Mutating a minibinder against a phage tail protein

The starting design is a 68-residue minibinder built from β-strands, one of which pairs edge to edge with a strand of its target, a phage tail protein. All structures and outcomes here come from computation, not from experiment.

Target sequence: MELNDPSHRNGYFEVDDIDGWWKAPSRKSRDSSRPNADGDFGSVDNYEARYITIKGAFAAKSSADRWVGADILSSLLSSGPQIMVVRIDGQAQWATVKLVDNPEMNWTAYKLLEYSIQVKAVDPRKYGNAEVFSASVGSAAVTVFQRGTYPSLPVITISGNMPGGYKLTKGGQIVSVTAPLASSQIHTLDMATGILRINGAVVTGGLNDYQWNTIEPGLGQAIALAPLTTGIGTAAIEVTDTYI

Starting binder: MRAFQSFDAADDGEFEFDILGRRIRVRRERLDDGRVRITIRWPDDGEELTIRVRDDDPRILRIIDIDD

Co-folded model of the target and the binder:
């Protein structure tokens, strides 16, 4: 649905304070014997959901127009998960959030509807832009880079003809797929879930090795594509700048 | 000054609006891999953010643009 211009016919929303966007989220309590304690520091499994509190006011054109701001705020509670974008000095990051309680509203100020809303990001990571890197059979490994500060979980699209399947090697660790890749097919690996799709359809049983799934922040990591038996192909590795 | 705009981008298309003198253009399109691409542009600054999600009905809750 398109917004009517001017979308600010009745006023506009100001933000006075954002709490929880720039802080690390709370870490999970560790009461067990520490499975994965040495290997999984910094993973999303070590963080609780991110809670963000946004305070400000709807600056209405009239005191009566404050109801328009209230209706908009109330509608956010029923909308389900939404994308929140914060841009500072030309740098933008985003997260998926959901309102977790009724907005607080204060009607006492002239032409202002003061508000406080709290949102929850079940996925506590923040994201920037994405970049696509290509690795081809027979070529040197591609250096894959992300500008974020937290491990990134790429989406990898593989095309070509590799009837015995293929492997993607990063730092001596292997992700391998034994499902055949025909020239009429596109494989998609979602490294966040370990789900393989062939021409968009979820497939079970084709992913054999899964020894790595992240792109670390820093100088870059070399990734190579090779067939398990024979063939040619290209992997498009989509990496999103990731932050915590 | 800090400001935000909430809008519903449920349909494919392109929208442009102005928040306190700052133009923002938002484009939503469905990709062949089943994901939705949302492109946010700030034409006055030449900046762009591209978001790709698998959610069938992504909406933008807030665009909060902070200037110093």
């Amino acid at each position: 649905m398109e917004l009517n211009d001017p979308s600010h016919r009745n006023g506009y929303f100001e933000v006075d304070d954002i709490d929880g966007w720039w802080k690390a989220p709370s870490r999970k309590s560790r009461d067990s014997s520490r499975p994965n304690a040495d290997g999984d520091f910094g993973s999303v499994d070590n963080y609780e959901a991110r809670y963000i509190t946004i305070k400000g006011a709807f600056a209405a054109k009239s005191s009566a127009d404050r109801w328009v701001g209230a209706d908009i705020l109330s509608s956010l509670l029923s909308s389900g998960p939404q994308i929140m974008v914060v841009r500072i000095d030309g740098q933008a990051q985003w997260a998926t959030v959901k309102l977790v309680d009724n907005p607080e509203m204060n009607w006492t100020a002239y032409k202002l509807l003061e508000y406080s809303i709290q949102v929850k990001a079940v996925d506590p990571r923040k994201y920037g832009n994405a970049e696509v890197f290509s690795a081809s059979v027979g070529s040197a490994a591609v250096t894959v880079f992300q500008r974020g500060t937290y491990p990134s979980l790429p989406v990898i699209t593989i095309s070509g003809n590799m009837p015995g399947g293929y492997k993607l090697t990063k730092g001596g660790q292997i992700v391998s797929v034994t499902a055949p890749l025909a020239s009429s097919q596109i494989h998609t690996l979602d490294m966040a879930t370990g789900i393989l799709r062939i021409n968009g359809a979820v497939v079970t049983g084709g992913l054999n090795d899964y020894q790595w799934n992240t792109i670390e922040p820093g100088l870059g990591q070399a990734i190579a594509l090779a067939p398990l038996t024979t063939g040619i192909g290209t992997a498009a590795i989509e990496v999103t700048d990731t932050y915590i | 000054m800090r400001a935000f705009q909430s809008f519903d981008a449920a349909d494919d298309g392109e929208f442009e609006f102005d928040i306190l003198g700052r133009r923002i253009r938002v484009r939503r399109e469905r990709l062949d891999d089943g994901r939705v691409r949302i492109t946010i542009r700030w034409p006055d600054d030449g900046e762009e953010l591209t978001i790709r999600v698998r959610d069938d009905d992504p909406r933008i809750l807030r665009i909060i643009d902070i200037d110093d």

The binder's sixth strand makes backbone hydrogen bonds to target Ile83, Val85 and Arg87. On its fifth strand, Leu49, Ile51 and Val53 cover a hydrophobic patch around target Trp94, while its Arg35 and Arg52 form salt bridges with target Glu238. Each trial mutates the baseline, meaning the best binder so far, and is compared with it.

Good or bad for binding: Glu14→Ala + Ile64→Leu + Asp65→Ser? Neither, by prediction, so the baseline stays. On the sixth strand, Leu64 bonds to the backbone of target Ile83 and Val85 instead of Val85 and Arg87, and Ser65 loses a salt bridge to target Arg87. The strand seems to slide into a comparable pairing. Binder position 14 has no lasting contact either way.

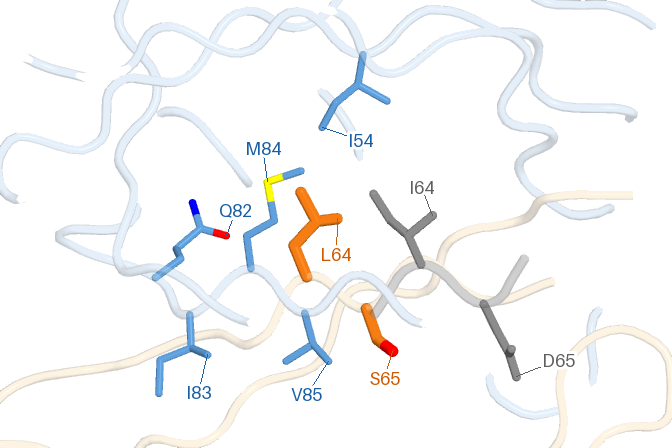
Ile64→Leu + Asp65→Ser near target Ile83, Met84 and Val85, with the old binder overlaid on the new pose, old side chains gray, new ones orange and target residues blue. Dashes in these pictures mark polar contacts in a single prediction; the description keeps to bonds found in a majority of the models.

Suppose Phe4→Tyr + Ile51→Pro were introduced. What would happen to binding? It is predicted to weaken greatly, and no reliable pose emerges. Phe4 only grazes target Phe13 in the baseline, whereas Ile51 rests on target Ile83 and Trp94. Proline lacks the backbone NH used in sheet pairing and may disrupt the fifth strand, though the tyrosine could also contribute.

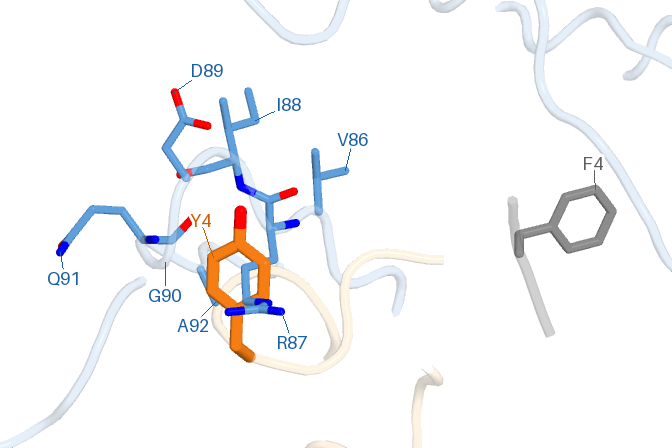
Phe4→Tyr, with the variant overlaid on the earlier pose and target Val86 through Ala92 drawn.

Is Glu14→Trp + Arg35→His + Ile60→Thr likely to strengthen binding? No, it is predicted to weaken it. On the fourth strand, His35 gives up arginine's salt bridge to target Glu238 and its contact with target Val155. Binder Arg37 picks up that bridge and Thr60 gains a backbone bond to target Ile83, but Trp42 and Leu49 each lose some packing, which may tip the balance. Trp14 finds no steady partner.

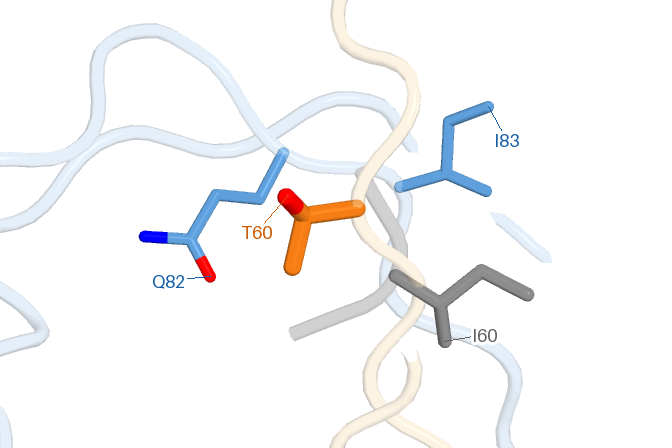
Ile60→Thr beside target Gln82 and Ile83.

In what direction, if any, would Ile64→Val + Ile66→Gln move binding? Steeply downward in the prediction. In the baseline, these sixth-strand residues lie on hydrophobic surface, Ile64 against target Val15, Ile18 and Val86, and Ile66 against target Ile88. Shortening one and making the other polar may loosen the strand, but the variant has no trustworthy pose to inspect.

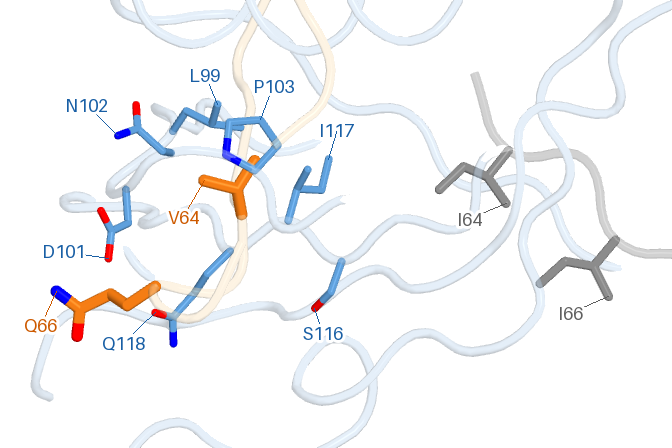
Ile64→Val + Ile66→Gln, with the variant overlaid on the earlier pose and target Leu99, Pro103 and Ile117 among the residues drawn.

Is Arg52→Phe + Ile64→Val something I'd regret ordering? No, predicted binding improves, and this becomes the baseline. On the fifth strand, Phe52 gives up the salt bridge to target Glu238 but still lies against it, and adds target Ala130 and Val132. Val64 keeps its backbone bonds while losing target Ile18. The ring's nonpolar contacts plausibly repay the lost charge pair, although neither mutation is tested alone.

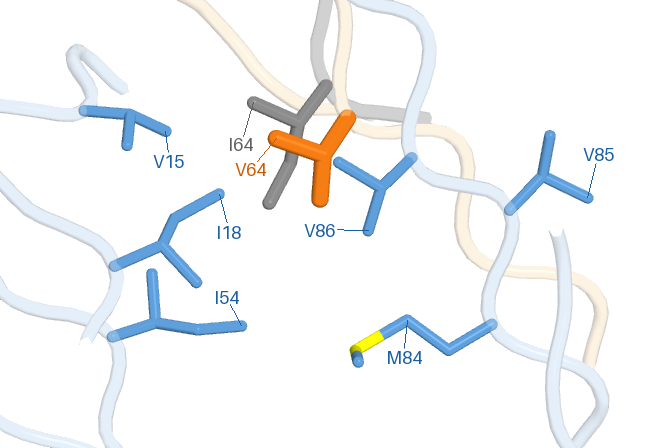
Ile64→Val among target Val15, Ile18, Ile54 and Val86.

Good or bad for binding: Phe7→Tyr + Glu48→His? Very bad, as computed, with no dependable placement on the target. In the baseline, Phe7 on the first strand merely brushes target Leu3, as Glu48 on the fifth does target Asn129. Such light contacts do not explain the drop.

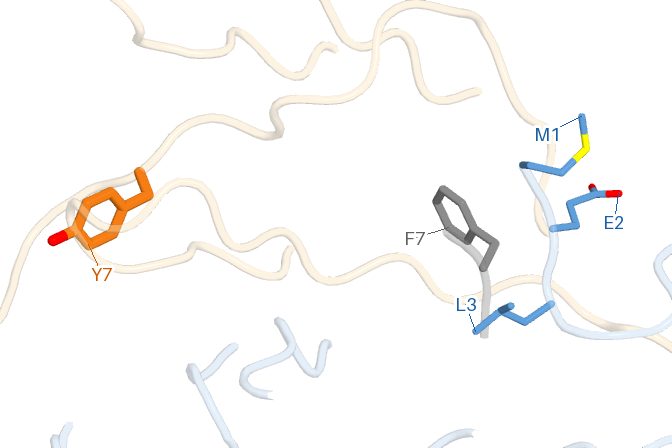
Phe7→Tyr, with the variant overlaid on the earlier pose, near target Met1, Glu2 and Leu3.

Suppose the binder carried Trp42→Asp + Ile51→Tyr + Asp55→Tyr. How would it fare? Modelled binding is far weaker, and the pose is uncertain. Asp42 removes the fourth-strand ring that lies on target Arg87 and Ala92, while Tyr51 may be too bulky for isoleucine's place against target Ile83 and Trp94. Either might outweigh any relief from removing the charge of loop residue Asp55 near target Asp190.

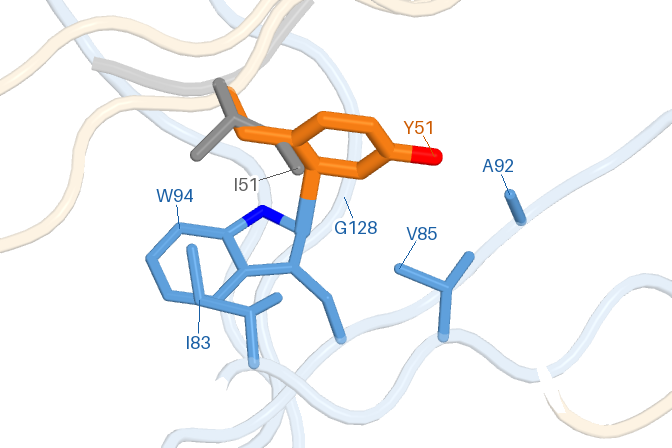
Ile51→Tyr near target Ile83, Val85 and Trp94.

Is Gln5→Met + Ile60→Pro + Val64→Ile likely to strengthen binding? No, it is expected to weaken it. Ile64 regains target Ile18, but Pro60 loses contact with target Ser79, and Met5 loses glutamine's light touch near target His8. Binder Arg2 also drops its backbone pairing with target Val15. Proline may strain the sixth strand, though its backbone bond to target Ile83 survives.

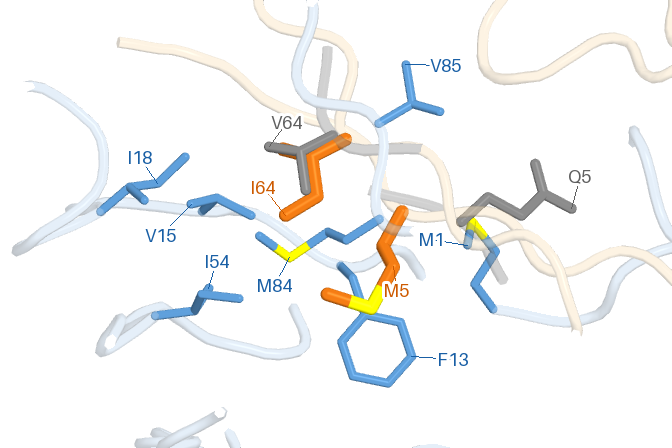
Val64→Ile + Gln5→Met with target Met1, Phe13, Val15, Ile18 and Met84.

Which way, if any, would Arg2→Leu + Leu20→Arg + Arg62→Ile move binding? Upward, by prediction, and all three enter the baseline. On the first strand, Leu2 keeps its backbone pairing and packing with target Val15, and trades a hydrogen bond to target Asp16 for contact with target Ile18 and Ile88. Loop residue Arg20 leans on target Tyr12 as leucine did. Ile62 rests on target Val85, without arginine's hydrogen bonds. Nonpolar side chains at binder positions 2 and 62 may suit these surfaces better, but the credit cannot be divided.

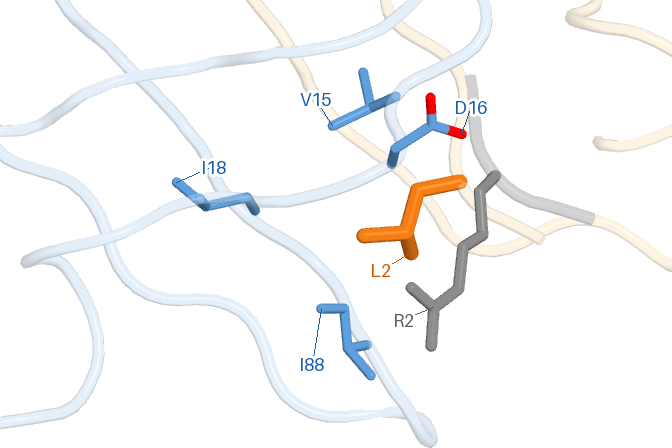
Arg2→Leu beside target Val15, Asp16, Ile18 and Ile88.

Would I regret ordering Glu47→Ile + Glu48→Thr + Asp65→His? Probably, since computed binding gets much worse. In the current baseline, Asp65 touches target Ile88 and hydrogen-bonds to the backbone of target Asp89. His65 loses both, keeping only the pairing with target Arg87, so the end of the sixth strand may be less secure. Ile47 gains packing against target Arg87 and Gly90, and Thr48 stays peripheral.

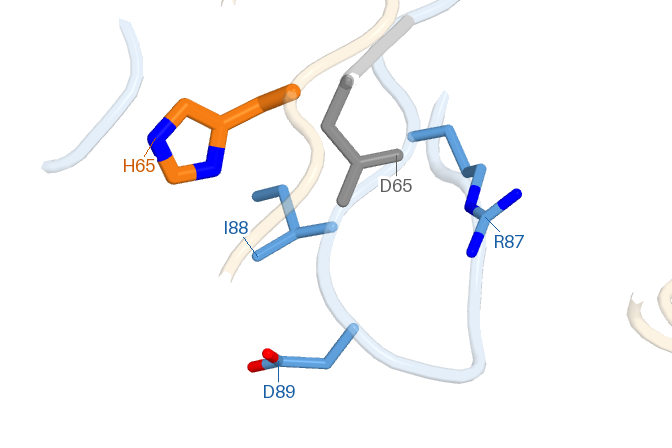
Asp65→His beside target Arg87, Ile88 and Asp89.

Good or bad for binding: Gln5→Glu + Glu47→Asp + Ile60→Val? Good, the prediction says, and this is the new baseline. On the fifth strand, Asp47 forms a salt bridge with target Arg87, which the longer glutamate hardly engaged. Glu5 hydrogen-bonds to target His8 instead of the backbone of target Asn4, and Val60 stays on target Ile83. Better-placed acidic groups are a reasonable explanation, though no mutation is isolated.

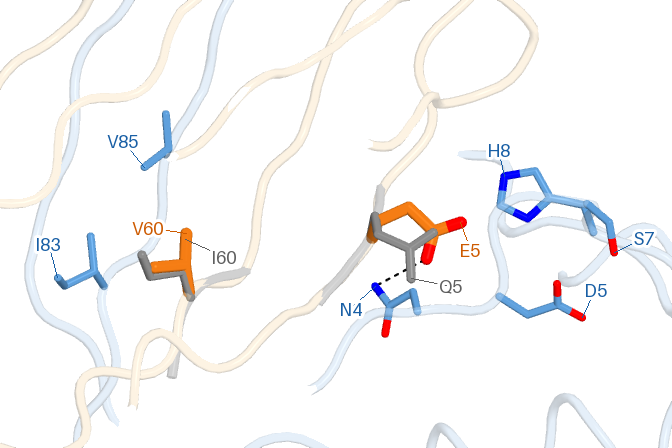
Gln5→Glu + Ile60→Val with target Asn4, His8, Ile83 and Val85.

Suppose Arg20→Glu + Glu48→Ile + Ile62→Trp were introduced. What would binding do? It is predicted to fall sharply. Trp62 reaches well beyond isoleucine's contact with target Val85, touching target Ile54, Leu76, Met84 and Ile117 among others. However, the pose shifts, and Leu2 comes away from target Val15 and Ile18. Glu20 also loosens from target Tyr12, while Ile48 remains marginal. The large ring may gain its contacts at the expense of the wider interface.

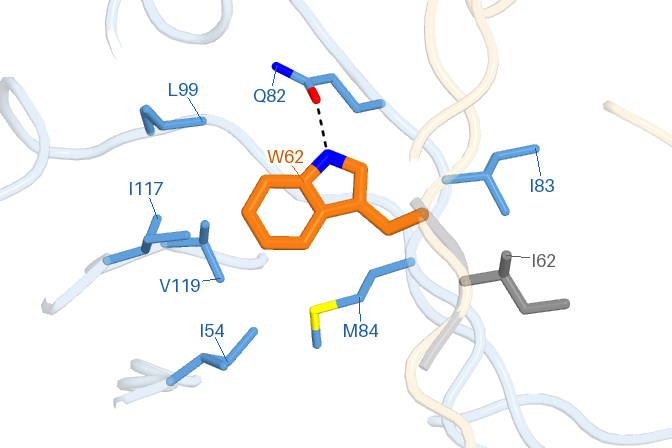
Ile62→Trp among target Ile54, Gln82, Met84, Leu99 and Ile117.

Is Asp33→Asn + Asp55→Leu likely to strengthen binding? No, modelled binding weakens. Both sit in loops. Asn33 removes a negative charge near target Glu238 and moves its hydrogen bond from target Thr188 to Thr157, while binder position 55 has no stable contact before or after. The cost may lie elsewhere, as Trp42 leaves target Ala92 and Val60 leaves target Ile83.

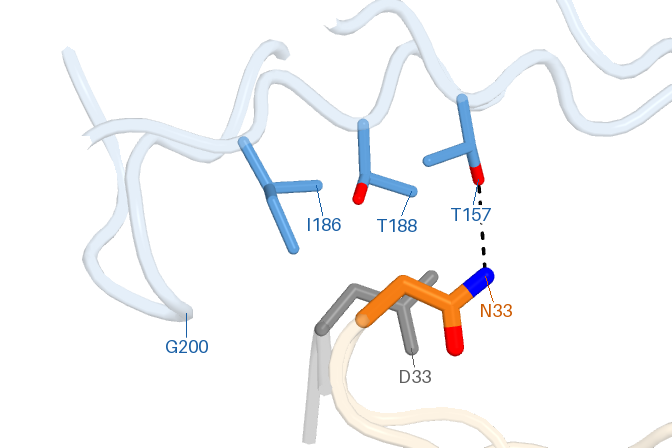
Asp33→Asn near target Thr157, Ile186 and Thr188.

In what direction, if any, would Asp33→Asn + Pro58→Val move binding? Predicted binding stays about level, and the baseline stands. Asn33 again switches to target Thr157. Loop residue Val58 settles on target Ile83, which proline only skimmed, but Val60 loses that contact. The comparison casts suspicion on Leu55 in the previous trial, unless Val58 is offsetting a cost of Asn33.

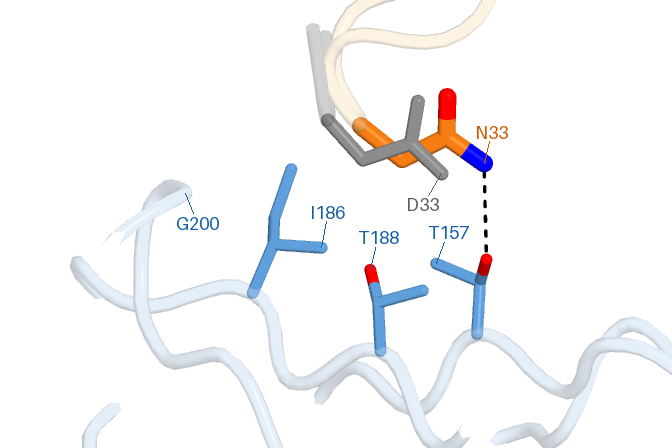
Asp33→Asn with target Thr157, Ile186, Thr188 and Gly200.

Is Phe4→Met + Pro58→Val + Arg59→Asn an order I'd regret? Not really, as computed binding is about unchanged, and the baseline is kept. Phe4 by now nestles among target Phe13, Val15, Leu76, Tyr115 and Ile117, and methionine retains all of these except Leu76. Asn59 loses the hydrogen bond to target Ser79 but adds backbone pairing with target Pro81, and Val58 makes only glancing contact. These exchanges appear to balance.

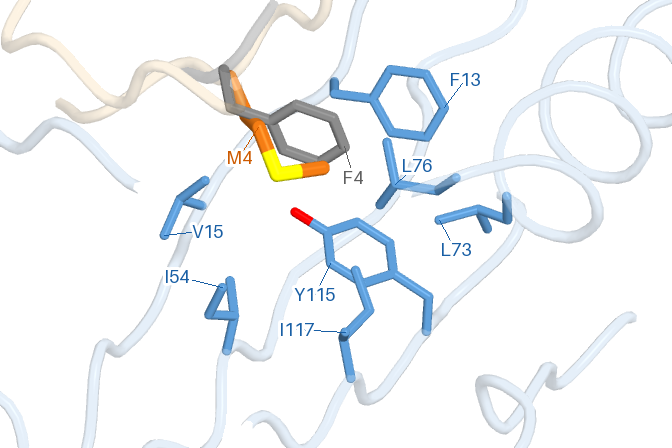
Phe4→Met among target Phe13, Val15, Leu76, Tyr115 and Ile117.

Good or bad for binding: Met1→Gly + Ala9→Ser + Phe15→Ile? Bad, according to the prediction. Gly1 loses methionine's contact with target Glu14, and neighbouring Leu2 slips off target Ile18, so flexible glycine may fray the first strand. Binder positions 9 and 15 have no persistent target contact in either form, though they could affect the fold.

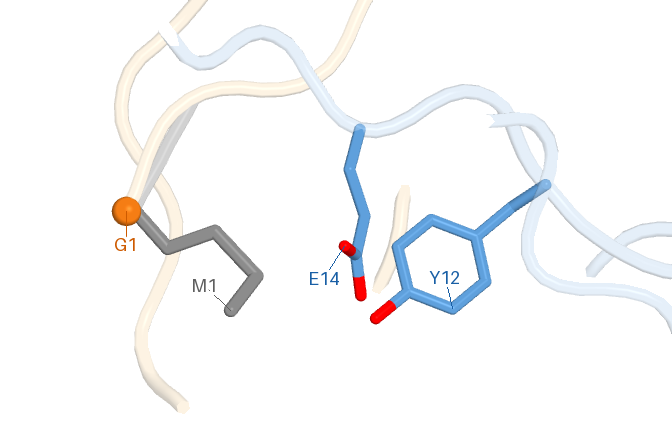
Met1→Gly beside target Tyr12 and Glu14.

The best design is the baseline set by the eleventh trial, and it is predicted to bind far better than the start, with a confidently modelled interface. It carries Arg2→Leu + Gln5→Glu + Leu20→Arg + Glu47→Asp + Arg52→Phe + Ile60→Val + Arg62→Ile + Ile64→Val.

Final binder: MLAFESFDAADDGEFEFDIRGRRIRVRRERLDDGRVRITIRWPDDGDELTIFVRDDDPRVLIIVDIDD

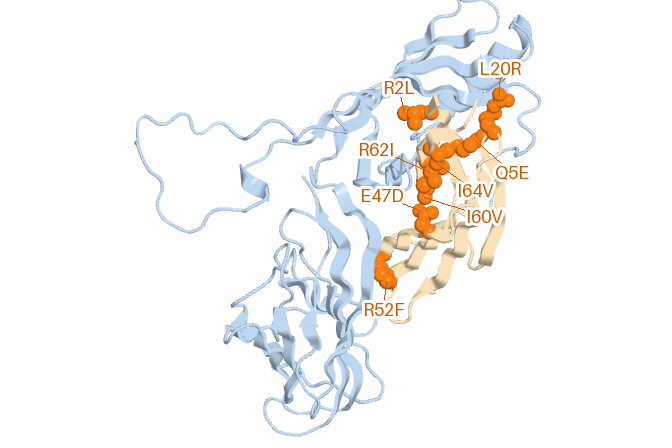
The final complex, with the target pale blue, the binder pale orange and side chains that differ from the start as orange spheres.

The predictions favor a binder that pairs with two target strands, using its first strand along target Phe13 and Val15 and its sixth along target Ile83 to Arg87. Hydrophobic side chains support both pairings: leucine at binder position 2, phenylalanine or perhaps methionine at 4, and compact branched residues at 60, 62 and 63. The sixth strand ends up shifted, with Ile63 filling the place first held by Ile64. On the fifth strand, nonpolar Leu49, Ile51 and Phe52 cover target Ile83, Trp94 and Ala130.

Around that core, the predictions favor binder Trp42 and aspartates at 45 and 47 against target Arg87, Arg35 opposite target Glu238, Glu5 toward target His8, and Asp65 by the backbone of target Asp89. They argue against proline within the interface strands, bulky rings at binder positions 51 and 62, and stripping the side chain from Met1. Each of those mutations came with others, so these cautions are inferences.